# Mutating an antibody Fv against a DUF47 domain-containing protein

The target is a DUF47 domain-containing protein: MKLSLVPRERRFYDLFKQQGQLVSETLTELSKSLLEGRSRHPRLRDLEHRCDDVTHEIYELVNRTFVAPMESEDILLLASTVDDVVDLAEEVGDKMELYRVTEVTEPAKAFGECLAEAGIELARALEDLESFNELEARRLEIHRLENEGDRISREALGAMFEGNGLSAAHLIKWKDLYDLLEETMDTCEHVANVLETISIKNA

The starting Fv is: VH: QVQLVQSGAEVKKPGASVKVSCKAFGYTFIFHDIHWVRQAPGQGLEWVGWIYPELGNTNYAQKFQGRVTMTRDTSISTAYMELSRLRSDDTAVYYCARFSEFEVEPGGFAYWGQGTMVTVSS VL: DIQMTQSPSSVSASVGDRVTIACRASQSNIYYFNWYQQRPGKAPQLLIYAGFSLHSGVPSRFSGSGSGTDFTLTINSLQPEDFATYYCQQDYRDIATFGGGTKLEIK

In silico complex, binder last:
């Protein structure tokens, strides 16, 4: 006879795997929106709603579970931080629609590609949460991608001040969008750092 | 289960057009790109382009620019590829395909239609 | 445009052999690199996505790797069902490109 505690422990891992798949898909759709110059905002909103549902299911499971696979505080922090990545990506799509963005800068397209790659690494890390397989390599790659995003953003911001004839509205719009892209990537790295902390505690 | 079902084989003369359909099942049709890939007899795979059904935007391989038109009917979850000014070297099996069930954009084509043979002969 | 060079165009091998198939791409991004198997008369089937992730149901004898612009599919201990044509494929900026294919034949 199987004991109920083992199924509940596996349920946390299944839910985090789902969160990871949603993060990767959301960041990939954001990258396509940037590349195409047309927000896929209804898709991003659907993904955000699905991720929110998974996150709330994790919260409910924590409340019902006496014995979890790791500290409840760590579960809640990981789940909320992963959800924040999706929320921020949806916000970029929303702002693209709000600002009527039709021509996306090359730096923003490149930034979107870095985000999609970070999403893949996060999905793989969350799929392997039970074993922490390859976590150090994945965290280092996410850190590299964060550094690449920082470089892209710095170059883009510098170039905006070299452009004569740009309106203040154009500058404010792109500054806002670059800041949001940066925050999205910083949050991807924050997820990786939370995973590292969890792995050390459970080693 | 994700499933893509294509229209039947077509025989066409040079200079005509062909329109192949791809009906989607088991997922939210408007939110996933549909790609078209063809394969001439004894040859490799050749990407034709994609359509994103929600917005209707498309991207075509350079080779097909000006000859291919991809459309969709969201009410029946069906994508279409129309190829005009057909030549004998357009003879191929035409596939529709979609990325994996994990919905990661670079995750590769996990779902393929059964293929539609288009034969162009005088 | 993306250039994909797949080699060899064909290979003969025996059951139990180890086979390596190579692909050179114009872009060095393993995340967008995929491998497919196609049996005669059938649609292609995804083997490996995002460089080295095995698609659901693919045996562990298949593996993918990459370095720079060079990408590799390895099949350890060939089985009779592995004799097929294999394609690499890369997505870059919403453009998909396939390699020319490698036909794996029984010796």
């Amino acid at each position: 006879m199987k004991l109920s505690l083992v199924p509940r422990e596996r349920r946390f891992y299944d839910l985090f795997k789902q969160q990871g798949q949603l993060v990767s898909e959301t960041l990939t759709e954001l990258s396509k929106s940037l590349l195409e110059g047309r927000s896929r905002h209804p898709r991003l909103r659907d993904l955000e709603h699905r991720c929110d549902d998974v996150t709330h299911e994790i919260y409910e499971l924590v409340n019902r579970t006496f014995v979890a696979p790791m500290e409840s505080e760590d579960i809640l922090l990981l789940a909320s931080t992963v959800d924040d990545v999706v929320d921020l990506a949806e916000e970029v799509g929303d702002k693209m629609e709000l600002y009527r963005v039709t021509e996306v800068t090359e730096p923003a397209k490149a930034f979107g590609e870095c985000l999609a790659e970070a999403g893949i690494e996060l999905a793989r890390a969350l799929e392997d949460l039970e074993s922490f397989n390859e976590l150090e390599a994945r965290r280092l790659e996410i850190h590299r991608l964060e550094n690449e995003g920082d470089r892209i953003s710095r170059e883009a911001l510098g170039a905006m001040f070299e452009g004569n004839g740009l309106s203040a509205a154009h500058l404010i719009k792109w500054k806002d969008l670059y800041d949001l892209l940066e925050e999205t990537m910083d949050t991807c790295e924050h997820v990786a750092n939370v995973l590292e902390t969890i792995s050390i505690k459970n080693a | 289960q994700v499933q893509l079902v294509q229209s039947g084989a077509e025989v066409k003369k040079p200079g005509a057009s062909v329109k192949v359909s791809c009906k989607a099942f088991g997922y939210t049709f408007i939110f996933h790109d549909i790609h078209w890939v063809r394969q001439a007899p004894g040859q490799g795979l050749e990407w034709v382009g994609w359509i994103y059904p929600e917005l209707g935007n498309t991207n075509y391989a350079q080779k097909f620019q000006g000859r291919v038109t991809m459309t969709r009917d969201t009410s029946i979850s069906t994508a279409y590829m129309e190829l005009s000014r057909l030549r004998s070297d357009d003879t191929a099996v035409y596939y529709c395909a979609r990325f994996s069930e994990f919905e990661v954009e670079p995750g590769g084509f996990a779902y393929w239609g059964q293929g539609t043979m288009v034969t162009v002969s005088s | 445009d993306i250039q994909m060079t797949q080699s060899p165009s064909s290979v003969s091998a025996s059951v139990g052999d180890r086979v390596t198939i190579a692909c050179r791409a114009s872009q060095s991004n393993i995340y967008y690199f995929n491998w497919y198997q196609q049996r005669p008369g059938k649609a292609p089937q995804l083997l490996i996505y995002a460089g080295f992730s095995l698609h659901s149901g693919v045996p562990s004898r298949f593996s993918g790797s990459g370095s720079g612009t060079d990408f590799t599919l390895t099949i350890n201990s060939l089985q009779p069902e592995d004799f097929a044509t294999y394609y690499c494929q890369q997505d870059y900026r919403d453009i998909a490109t396939f390699g020319g294919g490698t036909k794996l034949e029984i010796k």

All structures and outcomes here are computed predictions, untested by experiment.

## Candidate 1: H:H32A and L:S53T

H:H32 in CDR-H1 grazes target residues E25 and R43, while L:S53 in CDR-L2 hydrogen-bonds to R124. (H: and L: mark the heavy and light chains, each numbered sequentially; target residues have no prefix.)

If these become alanine and threonine, the complex is predicted to form far less readily. No reliable binding pose emerges, so contacts cannot explain the loss or assign it to either mutation. The starting Fv remains the baseline, the best design so far.

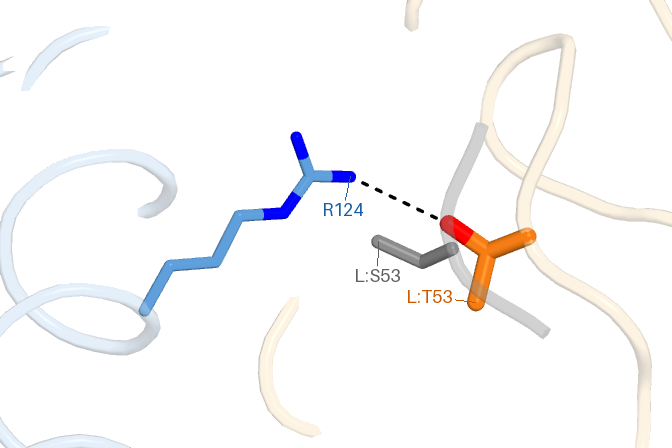
L:S53T beside R124, with the old side chain gray, the new one orange and the target blue. Dashes in these pictures mark polar contacts in a single prediction; only those that persist from model to model count as bonds in the text.

## Candidate 2: H:L55D

H:L55 in CDR-H2 rests against R38. Computationally, the binder with aspartate here compares favorably with the baseline.

H:D55 forms a salt bridge with R38, and this charge pairing probably outweighs the hydrogen bonds lost from H:N57 to E36 and from L:N29 to E117. The mutation is carried forward.

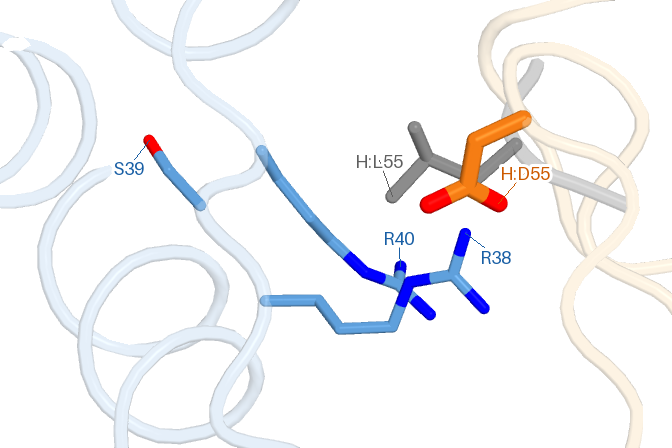
H:L55D with R38, S39 and R40.

## Candidate 3: L:Y31V and L:R93Y

L:Y31 in CDR-L1 lies against E117, I120 and R124 and hydrogen-bonds to E121. L:R93 in CDR-L3 touches L35 and makes salt bridges with E106 and E113. Given valine and tyrosine in their places, the variant is expected to fall short of the baseline in binding.

L:V31 holds no lasting contact, and L:Y93 meets L35, E113 and A116 without the salt bridges. Either loss could be responsible, and both mutations are dropped.

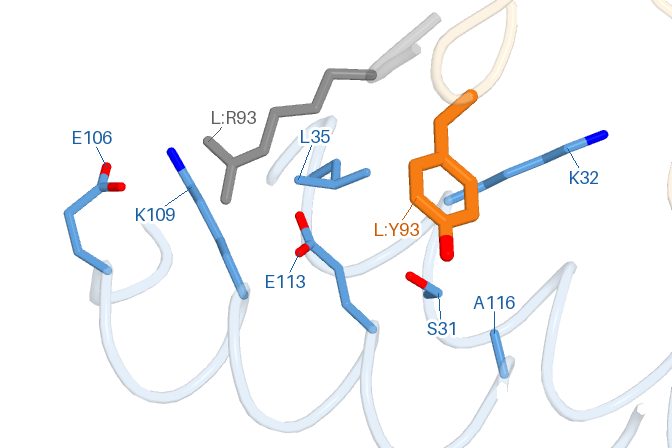
L:R93Y among L35, E106, E113 and A116.

## Candidate 4: L:D94L

L:D94 in CDR-L3 forms a salt bridge with K32 and touches L35 and the like-charged E36. If it becomes leucine, the complex is predicted to form more readily.

L:L94 nestles against the same residues. Removing repulsion and adding nonpolar contact seems worth more than the salt bridge. Elsewhere, H:E101 pairs with R50, and L:A50 and L:F52 engage R124. This candidate becomes the baseline.

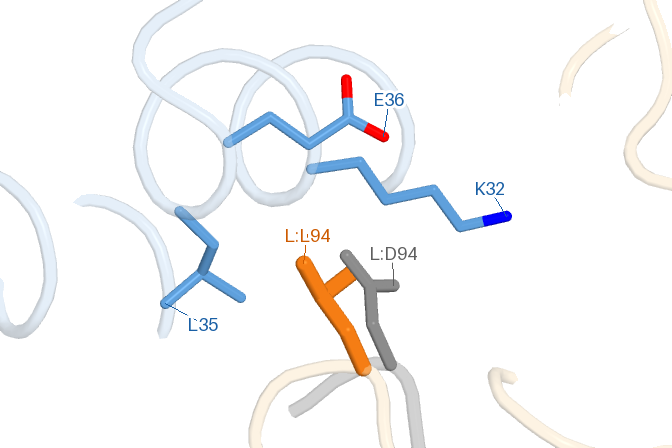
L:D94L with K32, L35 and E36.

## Candidate 5: L:Y92F

L:Y92 in CDR-L3 only brushes E113. In the computation, the phenylalanine variant binds comparably to the baseline.

L:F92 has no persistent target contact, so the hydroxyl apparently contributes little. The baseline keeps tyrosine.

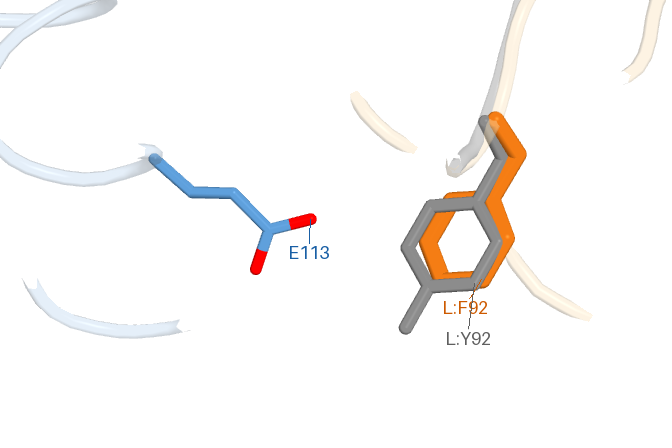
L:Y92F near E113.

## Candidate 6: H:E54T and H:N57S

In CDR-H2, H:E54 leans on P42, while H:N57 lies against R38 and hydrogen-bonds to it. With threonine and serine substituted, binding is expected to fall far short of the baseline.

H:T54 loses hold of P42, and H:S57 touches R38 without the hydrogen bond. The shorter side chains may lack reach, though their effects cannot be separated. Neither is kept.

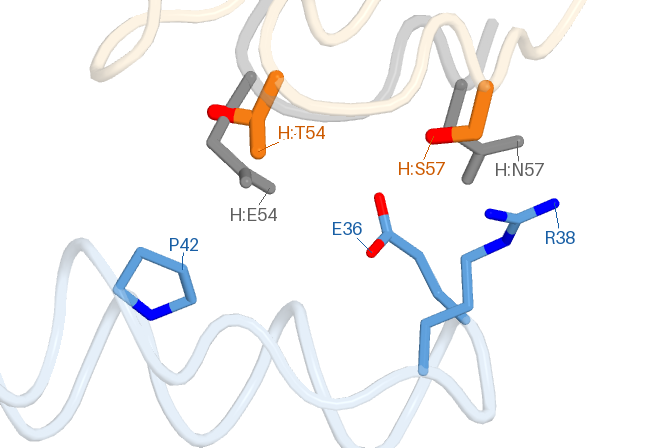
H:E54T and H:N57S with E36, R38 and P42.

## Candidate 7: H:D33N

H:D33 in CDR-H1 makes salt bridges with K32 and R40. If asparagine replaces it, the modelled complex forms less readily.

H:N33 manages only a hydrogen bond to R40. Asparagine is about the size of aspartate but neutral, which suggests that the charge matters. Aspartate stays.

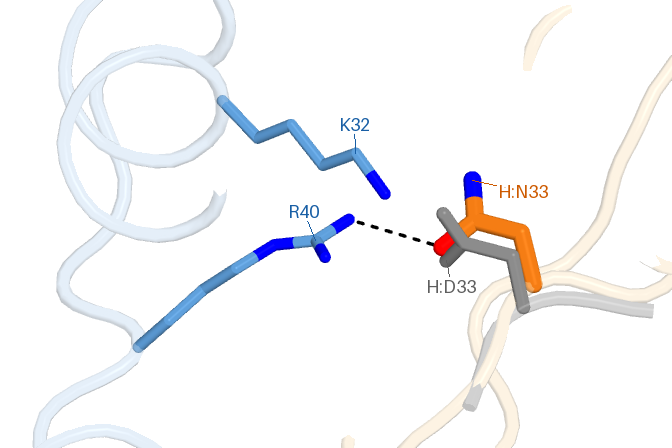
H:D33N with K32 and R40.

## Candidate 8: H:D33F

The same aspartate, paired with K32 and R40, now becomes phenylalanine. Computationally, this variant binds very unfavorably compared with the baseline.

Its placement on the target is too uncertain to read contacts from. A bulky ring plausibly adds crowding to the loss of charge. The mutation is discarded.

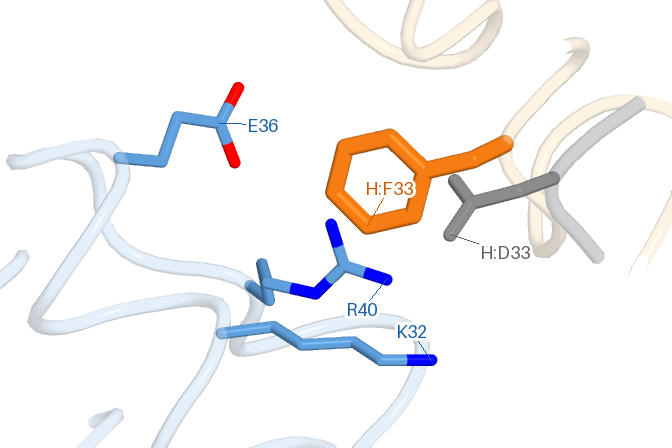
H:D33F near K32, E36 and R40.

## Candidate 9: L:F52T

L:F52 in CDR-L2 rests on R124. Given threonine here, the variant is expected to roughly equal the baseline in binding.

L:T52 merely skims R124, implying that the ring's contact is dispensable. The baseline is unchanged.

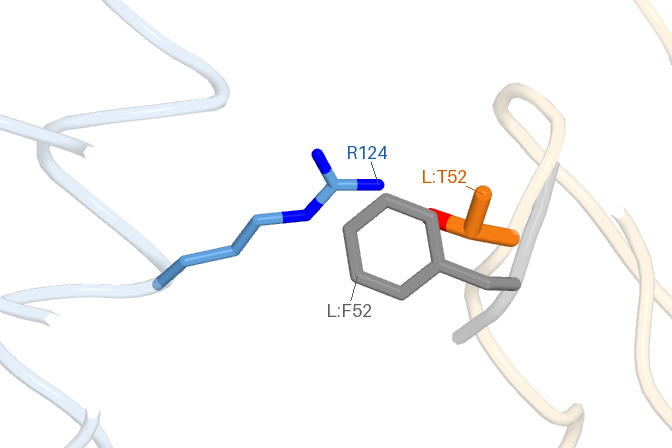
L:F52T beside R124.

## Candidate 10: H:H32E and H:E101H

H:H32 lightly touches R43, while H:E101 in CDR-H3 makes salt bridges with R43 and R50. If the histidine and glutamate trade places, the complex is predicted to form about as readily.

H:E32 takes over the bridge to R43, and H:H101 settles against E25. The relocated charge may compensate for the one removed. Neither mutation is adopted.

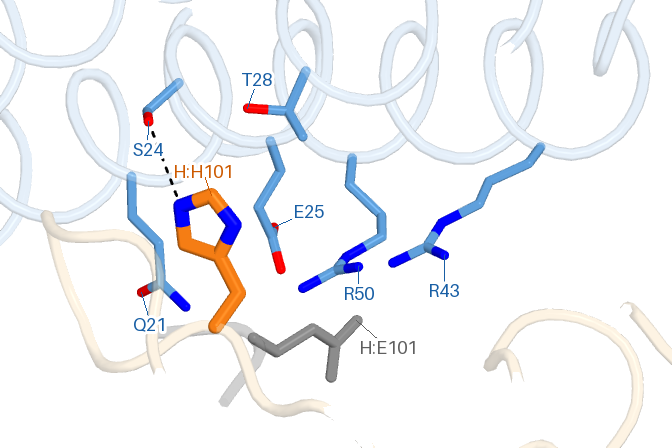
H:E101H with E25, R43, R50 and nearby target residues.

## Candidate 11: H:Y52R and H:F102Y

H:Y52 in CDR-H2 lies against R40, and H:F102 in CDR-H3 makes a backbone hydrogen bond to Q21. With arginine and tyrosine in their places, computed binding compares very unfavorably with the baseline.

H:R52 pairs with E36 but sits near the positive R40, H:Y102 loses regular contact, and the bridge from H:D33 to K32 disappears. Repulsion may contribute, but this candidate cannot apportion blame. Both mutations are dropped.

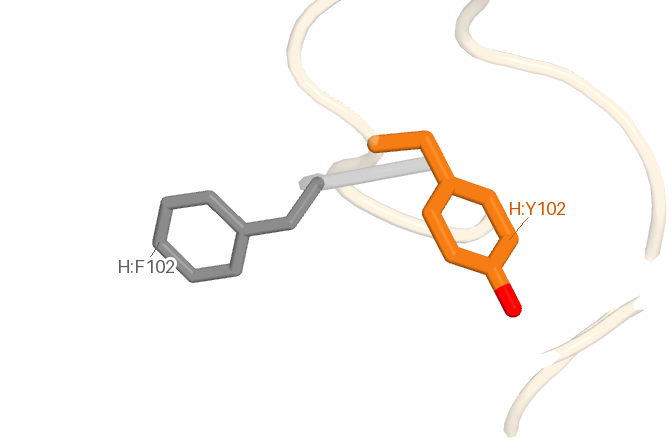
H:F102Y, with the old binder laid onto the new pose and no target residue close enough to draw.

## Candidate 12: H:E103P and H:E105A

Neither of these CDR-H3 glutamates holds a stable target contact. Given proline and alanine instead, the variant is expected to surpass the baseline in binding.

H:P103 grazes Q21, H:A105 touches E25 and makes backbone hydrogen bonds to S24 and T28, and H:V104 meets I120. Shedding charge and bulk near the acidic E25 may let the loop settle against the helix. The mutations enter the baseline together.

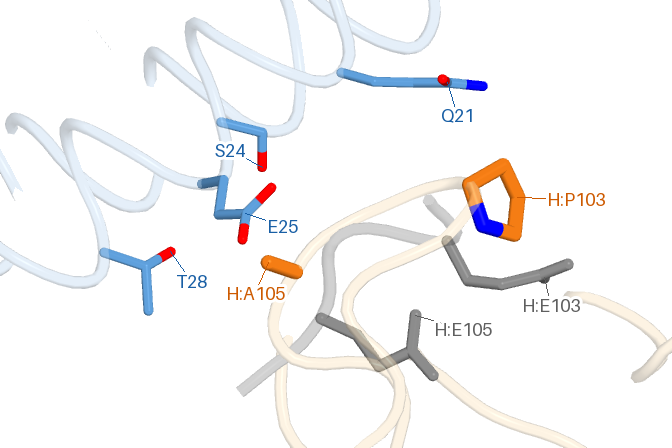
H:E103P and H:E105A with Q21, S24, E25 and T28.

## Candidate 13: H:N57R

H:N57 contacts R38 through packing and a hydrogen bond. If it becomes arginine, the complex is predicted to form about as readily.

H:R57 bridges to E36 and hydrogen-bonds to the backbone of R38 and S39, but approaches the positive charges of R38 and R40. Gains and costs probably cancel, and asparagine stays.

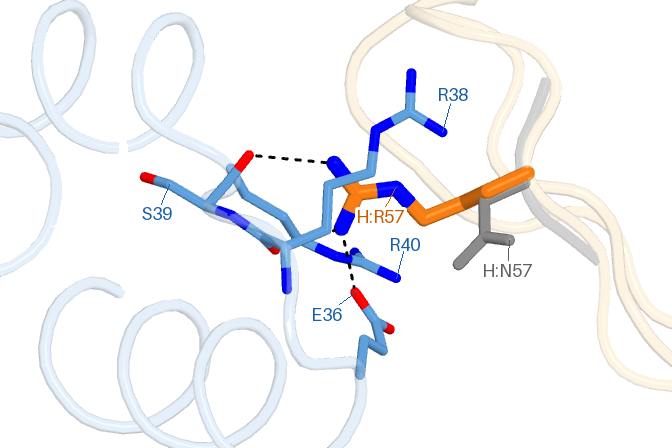
H:N57R with E36, R38, S39 and R40.

## Candidate 14: L:S53Y

In the current baseline, L:S53 has only glancing contact with R124. Computationally, the tyrosine variant binds comparably.

L:Y53 lies along R124 and hydrogen-bonds to R138, and L:Y49 also engages R124. The contacts do not explain why these additions bring no clear gain. Serine is retained.

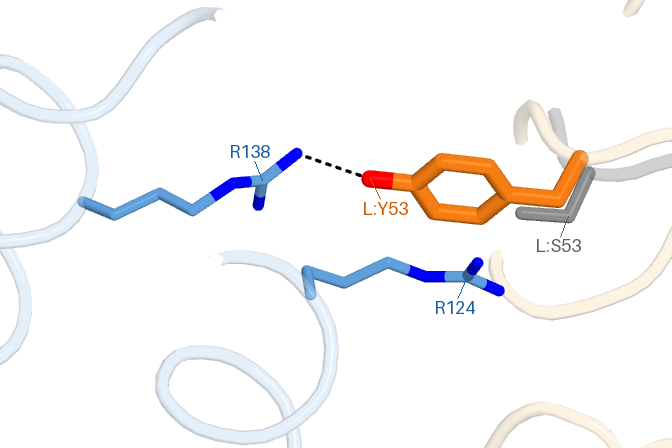
L:S53Y with R124 and R138.

## Candidate 15: H:Y52R

H:Y52, still resting on R40, now changes alone. Given arginine here, binding is expected to fall far below the baseline.

H:R52 again pairs with E36 while crowding R40 with like charge, and H:D33 again loses K32. This mutation suffices for a large loss, probably by upsetting the local charge network, and could account for candidate 11. Tyrosine stays.

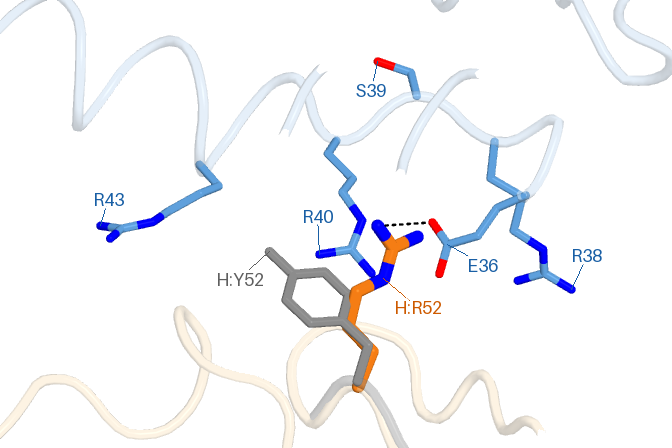
H:Y52R with E36, R38, S39, R40 and R43.

## Candidate 16: H:P103D

H:P103 just brushes Q21. If it becomes aspartate, the complex is predicted to form about as readily.

H:D103 is equally peripheral, while neighboring contacts reshuffle. Proline thus appears unnecessary, hinting that H:E105A matters more in candidate 12, although it is never tested alone. The baseline stands.

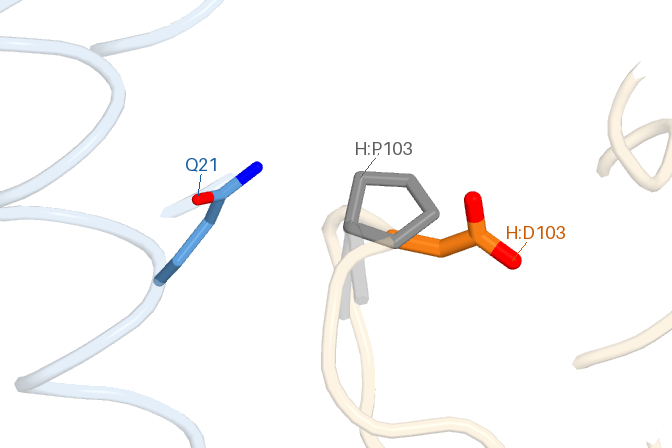
H:P103D near Q21.

## The resulting design

The best design overall is candidate 12, carrying H:L55D, H:E103P, H:E105A and L:D94L. It is predicted to bind far better than the starting Fv, with a confidently modelled interface.

Its sequence is: VH: QVQLVQSGAEVKKPGASVKVSCKAFGYTFIFHDIHWVRQAPGQGLEWVGWIYPEDGNTNYAQKFQGRVTMTRDTSISTAYMELSRLRSDDTAVYYCARFSEFPVAPGGFAYWGQGTMVTVSS VL: DIQMTQSPSSVSASVGDRVTIACRASQSNIYYFNWYQQRPGKAPQLLIYAGFSLHSGVPSRFSGSGSGTDFTLTINSLQPEDFATYYCQQDYRLIATFGGGTKLEIK

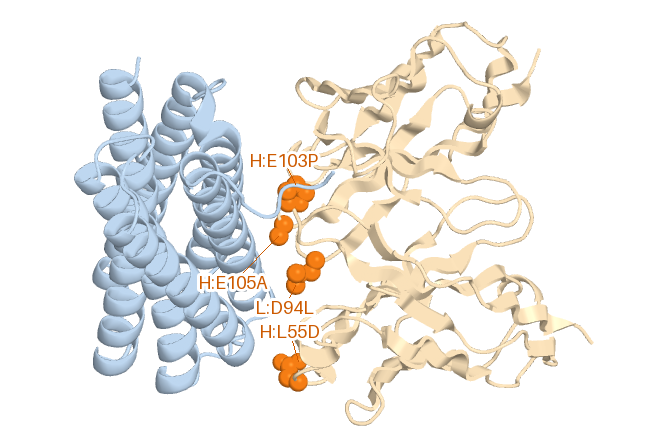
The whole complex, with the target pale blue, the binder pale orange and side chains that differ from the start as orange spheres.

## What this target wants from a binder

Around the basic K32, R38 and R40, the predictions favor the acidic H:D33 and H:D55 alongside the neutral aromatic H:Y52. They also favor keeping H:E54 and H:N57, which suffer when shortened together.

On the light chain, they favor the nonpolar L:L94 beside L35 and E36. They also support L:Y31 against I120 and E121 and the positive L:R93 facing E106 and E113, although these are only tested jointly. In CDR-H3, the small, uncharged H:A105 appears to suit the surface at S24, E25 and T28.

The predictions argue against neutralizing H:D33, replacing H:Y52 with arginine, or leaving aspartate at L:94. Positions L:52, L:92 and H:103 tolerate the substitutions tried, and extra contacts at L:53 or H:57 do not by themselves improve predicted binding.